# Side-chain substitutions in a minibinder against the phosphotransferase RcsD

Target, RcsD from Fundidesulfovibrio (possibly a single domain of the protein): MVANLVDMAKLVERMEGDQDLINEVFDMFVEEAPARRVKFQAALAGQDAQAVVMLAHSLKGASGTLHCEPLRQACFELEHAARAADQEQVSALTPPVLDLLEKTAAWMAAYRKQGA

Starting design, a 71-residue minibinder: SELDRFAADLIDEKNATIRDAIAAGEAPATIEKKRAIFDRAFDNFDRQFRREERRNGRTGGISFEEWRARR

Predicted structure:
């Protein structure tokens, strides 16, 4: 169930309505997303569970700070599977994370274009 | 609390972002810009924290850092 990629009401509350700050953090997330995708893909191809732990933990933190709950939850599950060295689950859970990463970044970019 | 969790997450994200930027060899100006973004987020959080303390009848003189040090 993915109703909202970004909980804007909560984000605005936590950022005290600082629209310039929200814009800057969205731009930072959007700019970093392609590199994250490449790193996840490389880690999956190399069956490097430890790299997936680090990548999932990092994205979980970024998504949590921006109140991207669907992405945060997917990263949480992937991180746990990677820590268990469950490569089958890592392979199954990485594509949903990458899909949500792309959709979340696209949503932020669209938001920035409309509100700029 | 929810504010404590958010503050912890924000600290973790700042540290990870700066560490990754340094490791990637990003320009010092870019790293400084990222650092400034997080500093503004902390300032907004501190204002929110002080407001919640006043709403709950506590003094408005306690910063988040002072409150955390007492725990």
């Amino acid at each position: 169930m993915v109703a909202n990629l970004v909980d804007m009401a909560k984000l605005v509350e936590r950022m005290e309505g600082d629209q310039d700050l929200i814009n800057e953090v969205f731009d930072m997330f959007v700019e970093e997303a392609p590199a994250r995708r490449v790193k996840f893909q490389a880690a999956l191809a190399g069956q490097d569970a430890q790299a997936v732990v680090m990548l999932a933990h990092s994205l979980k933190g970024a998504s949590g700070t921006l109140h991207c709950e669907p992405l945060r939850q997917a990263c949480f599950e992937l991180e746990h599977a990677a820590r268990a060295a469950d490569q089958e689950q890592v392979s199954a859970l990485t594509p949903p994370v990458l899909d949500l990463l792309e959709k979340t970044a696209a949503w932020m970019a669209a938001y920035r274009k409309q509100g700029a | 609390s929810e504010l404590d969790r958010f503050a912890a997450d924000l600290i973790d994200e700042k540290n990870a972002t700066i560490r990754d930027a340094i490791a990637a060899g990003e320009a010092p100006a870019t790293i400084e810009k990222k650092r400034a973004i997080f500093d503004r987020a902390f300032d907004n959080f501190d204002r929110q924290f002080r407001r919640e303390e006043r709403r709950n009848g506590r003094t408005g003189g306690i910063s988040f850092e002072e409150w955390r040090a007492r725990r």

The site is mostly helical. It combines nonpolar target residues such as M15, L21 and M28 with charged ones such as R14, E16, E24 and E32. In the starting design, binder helix 1 meets the target around R14, A62 and H67, while helix 2 runs from the R14–E16 segment past L21 and E24 to M28 and E32. All structures and binding outcomes here are computational predictions, and none has been measured.

## Step 1: F6L

Binder F6, in helix 1, rests against target R14 and H67. With leucine in its place, the modelled interaction gets weaker, and the starting design remains the running best. The variant cannot be placed reliably on the target. Leucine is nonpolar but lacks a flat ring, which may be what suits the arginine and histidine side chains.

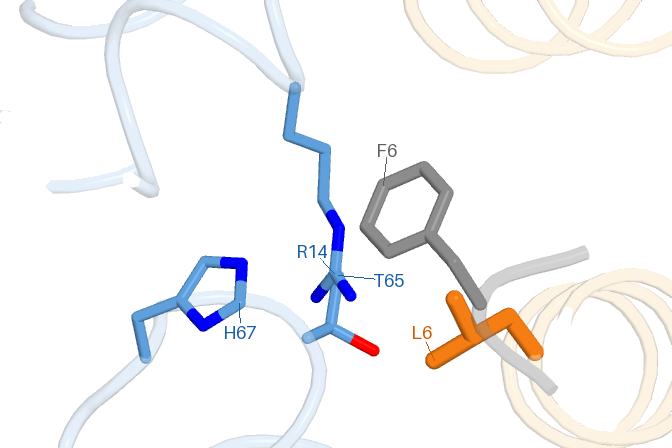
F6L near target R14, T65 and H67, with the old side chain in gray, the new one in orange and target residues in blue. Dashes in these pictures mark polar contacts in a single prediction; a bond that most other predictions lack is treated as absent in the text.

## Step 2: F6T

The same ring, lying against target R14 and H67, is replaced by threonine. This variant underperforms in silico and is set aside. Its position on the target is also uncertain, and a short, partly polar side chain probably covers too little of the surface that phenylalanine reaches.

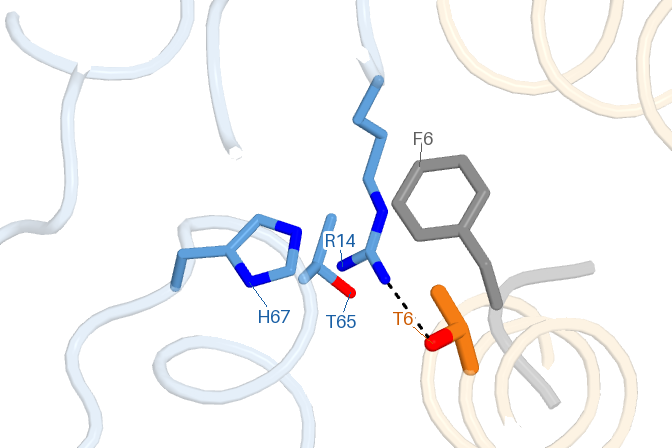
F6T with target R14, T65 and H67.

## Step 3: F45V

Binder F45, in helix 2, has no persistent contact with the target. The valine variant is expected to be a much stronger binder and becomes the running best.

V45 makes no lasting contact either, but the interface shifts around it. Binder A41 now meets target L21, and binder Q48 hydrogen-bonds to the backbone of target R14. Binder E2, F6 and R40 lose their contacts with target K10, H67 and L21, respectively. The effect seems indirect, perhaps because a smaller side chain lets the helices settle differently.

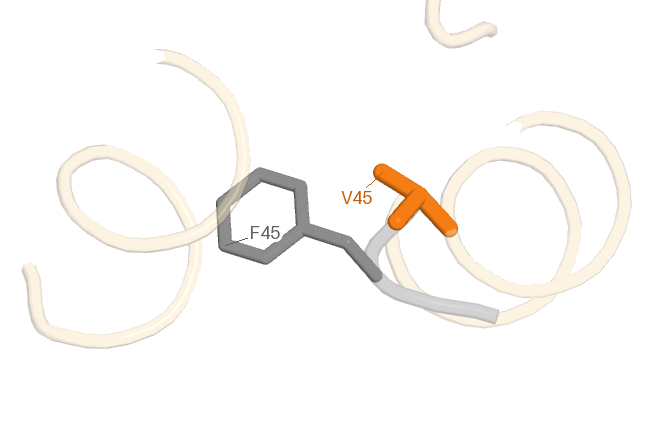
F45V, with no target residue close enough to be drawn.

## Step 4: L10I

Binder L10, in helix 1, only grazes target T65. Isoleucine weakens the modelled interaction and is not kept. It touches T65 just as lightly, while binder R40 gains contacts with target D18 and L21 and binder A41 leaves L21. Branching close to the backbone may fit this helical position less well, though the contacts give no clear cause.

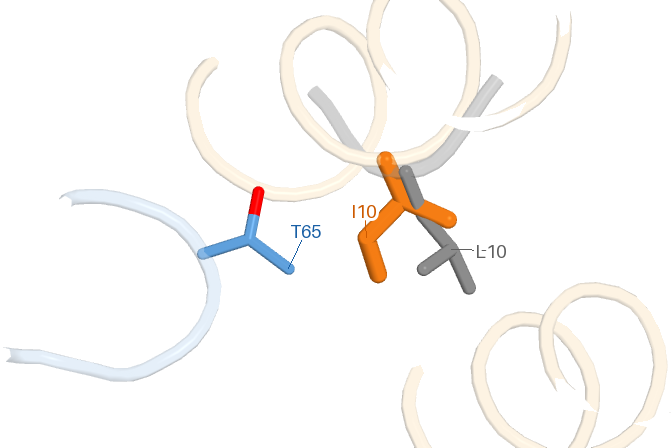
L10I beside target T65.

## Step 5: L10M

Methionine is next to replace binder L10 and its marginal contact with target T65. The variant is expected to be a weaker binder, so leucine stays. M10 does pack against T65, but binder A41 again loses target L21. Both replacements may disturb a fit that depends on leucine's shape, and a closer local contact does not compensate.

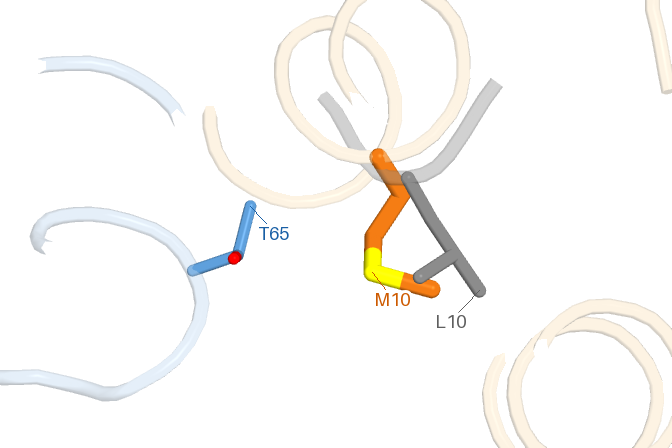
L10M beside target T65.

## Step 6: F6Q

In the running best, binder F6 lies against target R14 and T65. Changing it to glutamine makes the modelled interaction much weaker, and the change is dropped. No dependable binding arrangement emerges. A flexible polar amide is probably a poor substitute for a broad packing surface.

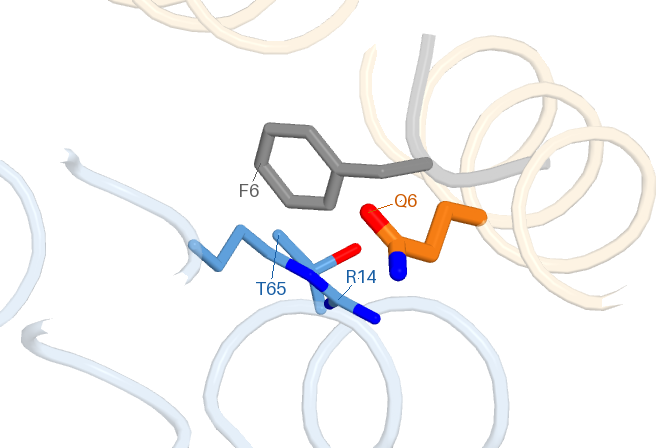
F6Q with target R14 and T65.

## Step 7: F6R

Arginine takes the place of the binder ring that contacts target R14 and T65. It underperforms by a wide margin in silico, and F6 is retained. The binder's placement is again unresolved. A positive charge beside target R14 could add repulsion, but loss of the aromatic ring is common to all the replacements here.

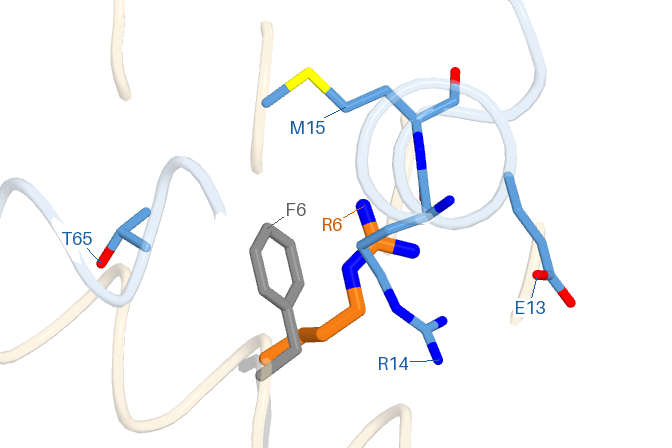
F6R, with the variant laid onto the earlier design's pose, near target E13, R14, M15 and T65.

## Step 8: K34E

Binder K34, in helix 2, lies along target M28 and forms a salt bridge with target E32. The glutamate variant is expected to be a far weaker binder and is discarded. E34 only brushes M28, the bridge is gone, and binder E13 loses its hydrogen bond to the backbone of target A62. Placing a negative charge near E32 likely costs more than new polar contacts elsewhere return.

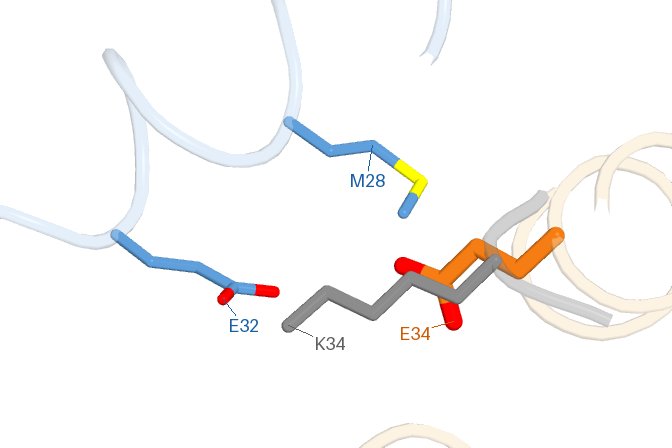
K34E with target M28 and E32.

## Step 9: Q48F

Binder Q48, in helix 2, hydrogen-bonds to target R14, including its backbone, and packs against target E16. Phenylalanine sharply weakens the modelled interaction, so glutamine is kept. The variant has no well-defined pose. Its ring cannot make those hydrogen bonds and may be too bulky for this polar edge of the site.

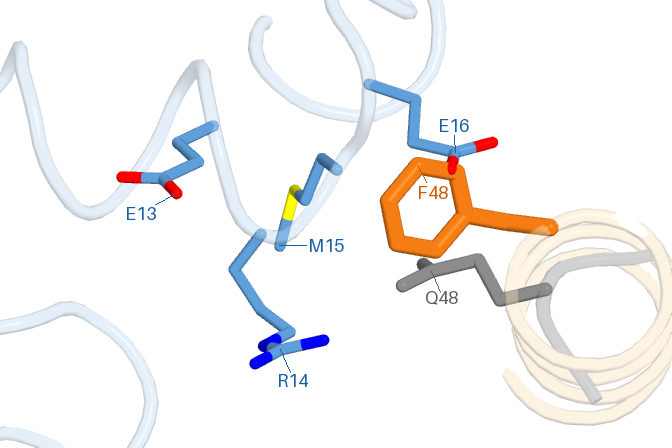
Q48F, with the variant laid onto the earlier design's pose, near target E13, R14, M15 and E16.

## Step 10: I37Y

Binder I37, in helix 2, sits against target E24. Tyrosine performs about equally in silico, leaving the running best unchanged. Y37 reaches the nonpolar target residues M15, L21, V25 and M28, but binder F38 loses M28 and binder A41 loses L21. The larger ring may mainly take over surface that its neighbors already covered.

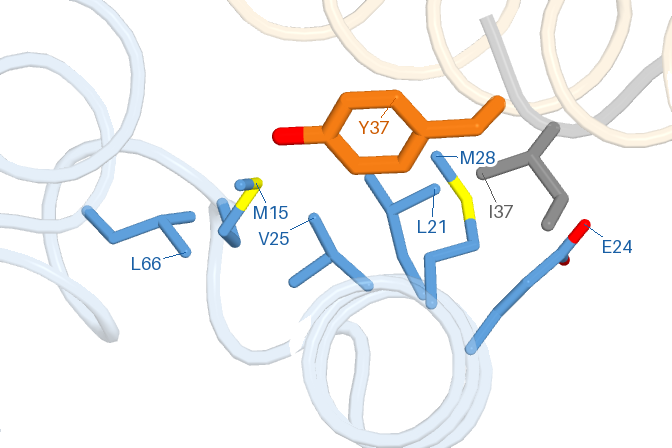
I37Y among target M15, L21, E24, V25, M28 and L66.

## Step 11: R51Y

Binder R51, in helix 2, forms a salt bridge with E16 in a target loop. With tyrosine here, the design is expected to be a weaker binder and is not carried forward. Y51 finds no stable partner on the target. Loss of the charge pair is the likely cause.

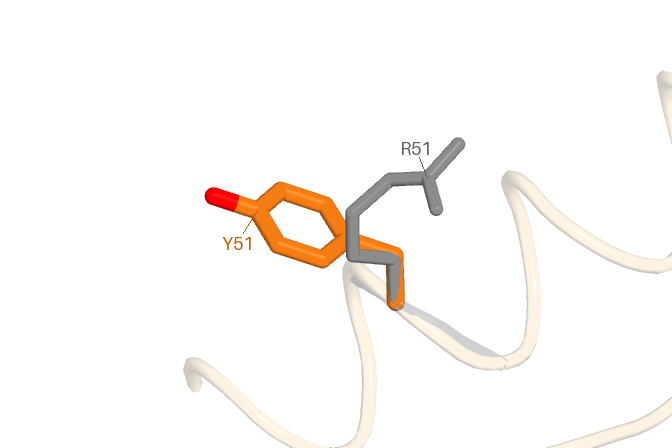
R51Y, with the old binder laid onto the new pose and no target residue close enough to be drawn.

## Step 12: A41L

Binder A41, in helix 2, contacts target L21. Leucine leaves the modelled interaction essentially unchanged, and alanine stays. L41 extends to target M15 and V25 as well as L21, and binder R40 gains target D18 and L21. There appears to be room for leucine, but the contacts do not explain why it brings no benefit.

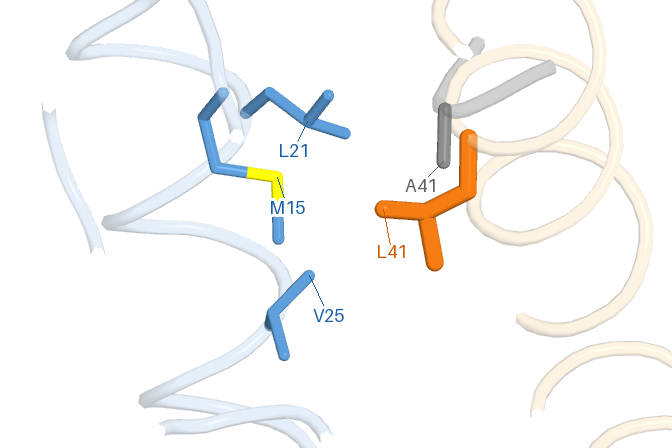
A41L with target M15, L21 and V25.

## Step 13: I37N

Asparagine replaces binder I37, which packs against target E24. The modelled interaction gets much weaker, and the substitution is rejected. The complex is no longer predicted with confidence. Since isoleucine and tyrosine both serve, this position probably needs substantial nonpolar surface, which asparagine lacks.

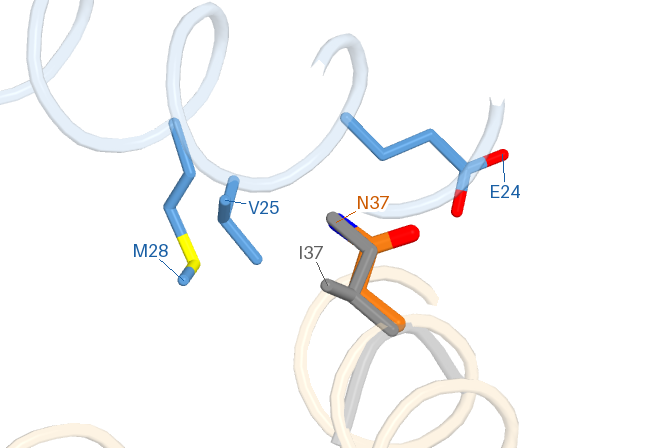
I37N, with the variant laid onto the earlier design's pose, near target E24, V25 and M28.

## Step 14: R40K

Binder R40, in helix 2, forms a salt bridge with target E24 in the running best. Lysine outperforms it in silico, making F45V/R40K the new running best. K40 keeps the bridge and also packs against E24. The slimmer side chain may sit more closely against the glutamate in this setting.

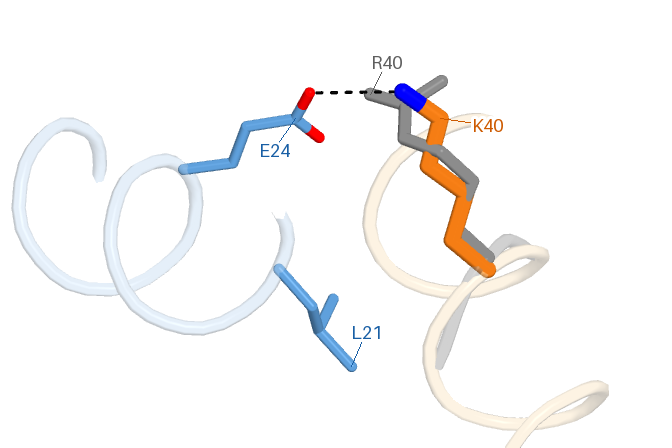
R40K with target L21 and E24.

## Step 15: E13W

Binder E13, in helix 1, touches target A62 and hydrogen-bonds to its backbone. With tryptophan, the modelled interaction gets stronger, and the substitution joins the running best.

W13 packs against target V25, M28, F29, A62, T65 and L66 and hydrogen-bonds to target E32. Nearby, binder F6 gains target M15, and binder D9 gains target G61 and G64. The indole seems well matched to this largely nonpolar pocket, offering a broad ring and an NH for the acid at its rim. That apparently outweighs the losses, which include the bridge from binder K34 to target E32 and the packing of binder K40 on target E24.

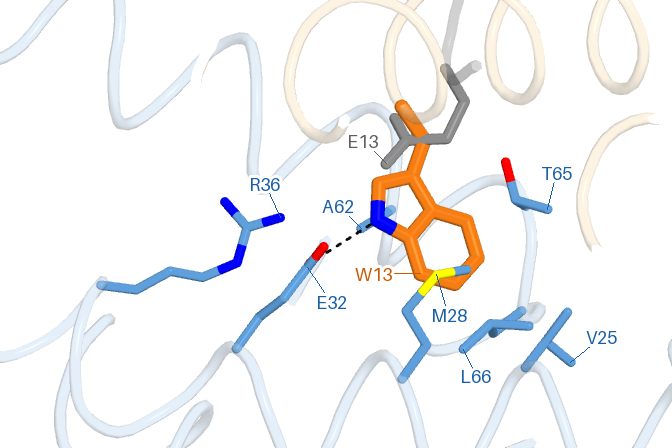
E13W among target V25, M28, E32, R36, A62, T65 and L66.

## Step 16: K40R

Binder K40, now held to target E24 by its salt bridge alone, is changed back to arginine. The two perform comparably in silico, so lysine remains. R40 bridges to target D18 and E24 and touches target L21. With W13 present, either positive side chain seems adequate, suggesting that lysine's earlier advantage depended on its surroundings.

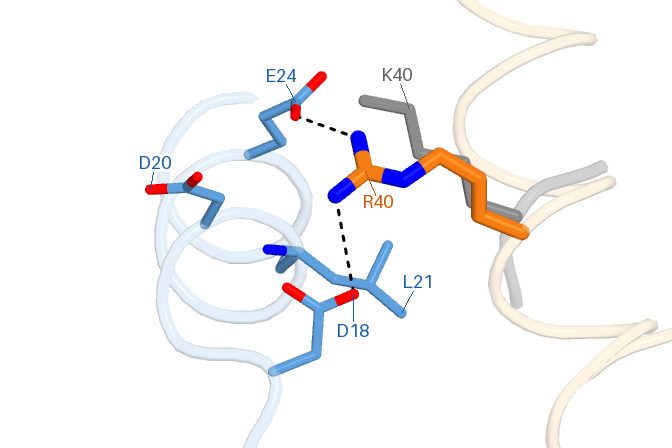
K40R with target D18, D20, L21 and E24.

## Step 17: T17K

Binder T17, in helix 1, hydrogen-bonds to target E32. The lysine variant is expected to be a weaker binder and is passed over. K17 forms a salt bridge with E32 and packs against it and target M28, while binder K34 loses M28 and binder F6 loses target M15. The long side chain may displace useful packing in a region that is already occupied.

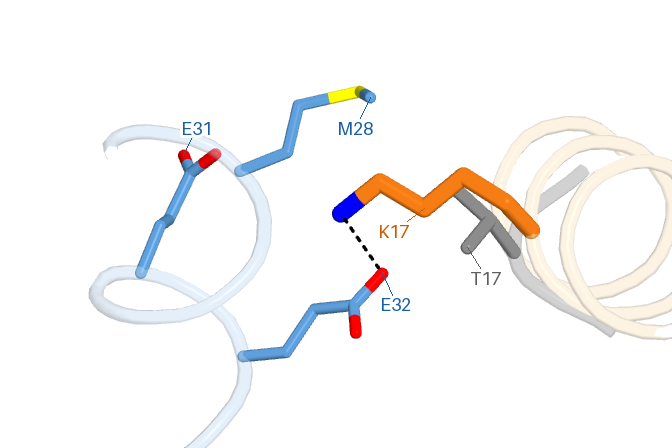
T17K with target M28, E31 and E32.

## Step 18: D20W

Binder D20, in helix 1, forms a salt bridge with target K39. Tryptophan makes no appreciable difference to the modelled interaction and is not adopted. W20 lies against target R36, K39, L55 and S58. The added packing may roughly balance the lost charge pair.

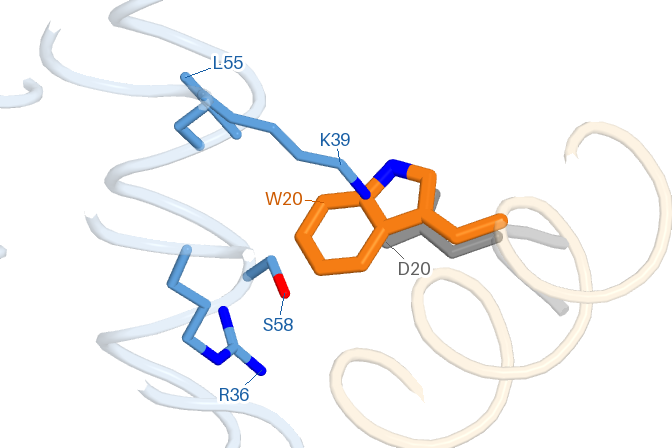
D20W with target R36, K39, L55 and S58.

## Step 19: A41F

Binder A41, by now only lightly touching target L21, is replaced by phenylalanine. The variant underperforms markedly in silico, and alanine is retained. F41 reaches target M15, L21, V25 and T65, but binder W13, F6 and E2 lose target V25, M15 and R14, respectively. Leucine was tolerated before W13 arrived, so the cause may be the larger ring, competition with W13, or both.

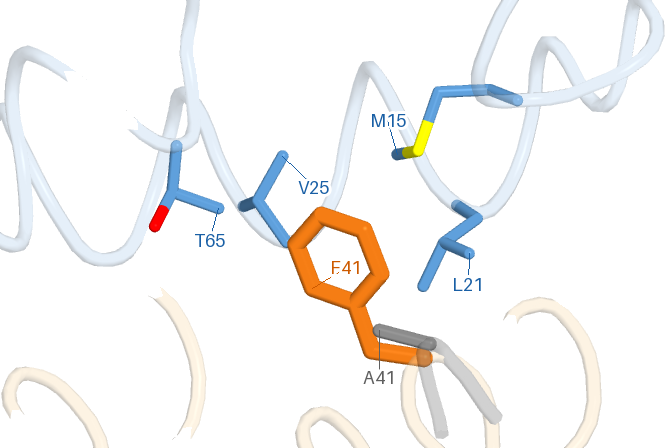
A41F with target M15, L21, V25 and T65.

## The resulting design: F45V/R40K/E13W

The best design overall carries these three substitutions. It is expected to be a much stronger binder than the starting design, and its interface is predicted with confidence.

Final sequence: SELDRFAADLIDWKNATIRDAIAAGEAPATIEKKRAIFDKAFDNVDRQFRREERRNGRTGGISFEEWRARR

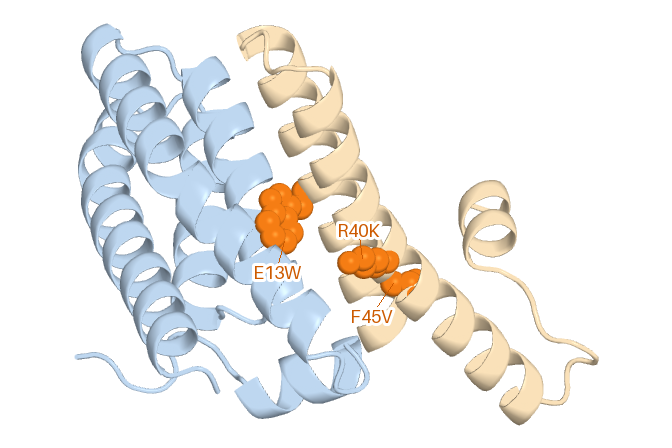
The whole final complex, with the target in pale blue, the binder in pale orange and the side chains that differ from the start as orange spheres.

## What the predictions favor against this target

On binder helix 1, the predictions favor tryptophan at position 13, in the pocket lined by target V25, M28, F29, A62, T65 and L66. They also favor phenylalanine at position 6, against target R14, M15 and T65, over every nonaromatic replacement tried. Leucine at 10 and threonine at 17 are preferred to the alternatives tested, while position 20 accepts either aspartate or tryptophan.

On binder helix 2, the favored pattern is positive charge facing the target's acids, at position 40 for E24 and position 51 for E16. Lysine is preferred to glutamate at 34, beside target M28 and E32. Position 48 suits a hydrogen-bonding glutamine at target R14, and position 37 suits a side chain with ample nonpolar surface. Valine is strongly favored over phenylalanine at 45, even without lasting target contact.

The changes to avoid are removing the ring at binder position 6, or introducing an acid at 34, a small polar residue at 37, an aromatic residue at 48 or 51, or phenylalanine at 41 alongside W13. Extra contacts alone do not predict stronger binding here, particularly when they come at a neighboring residue's expense.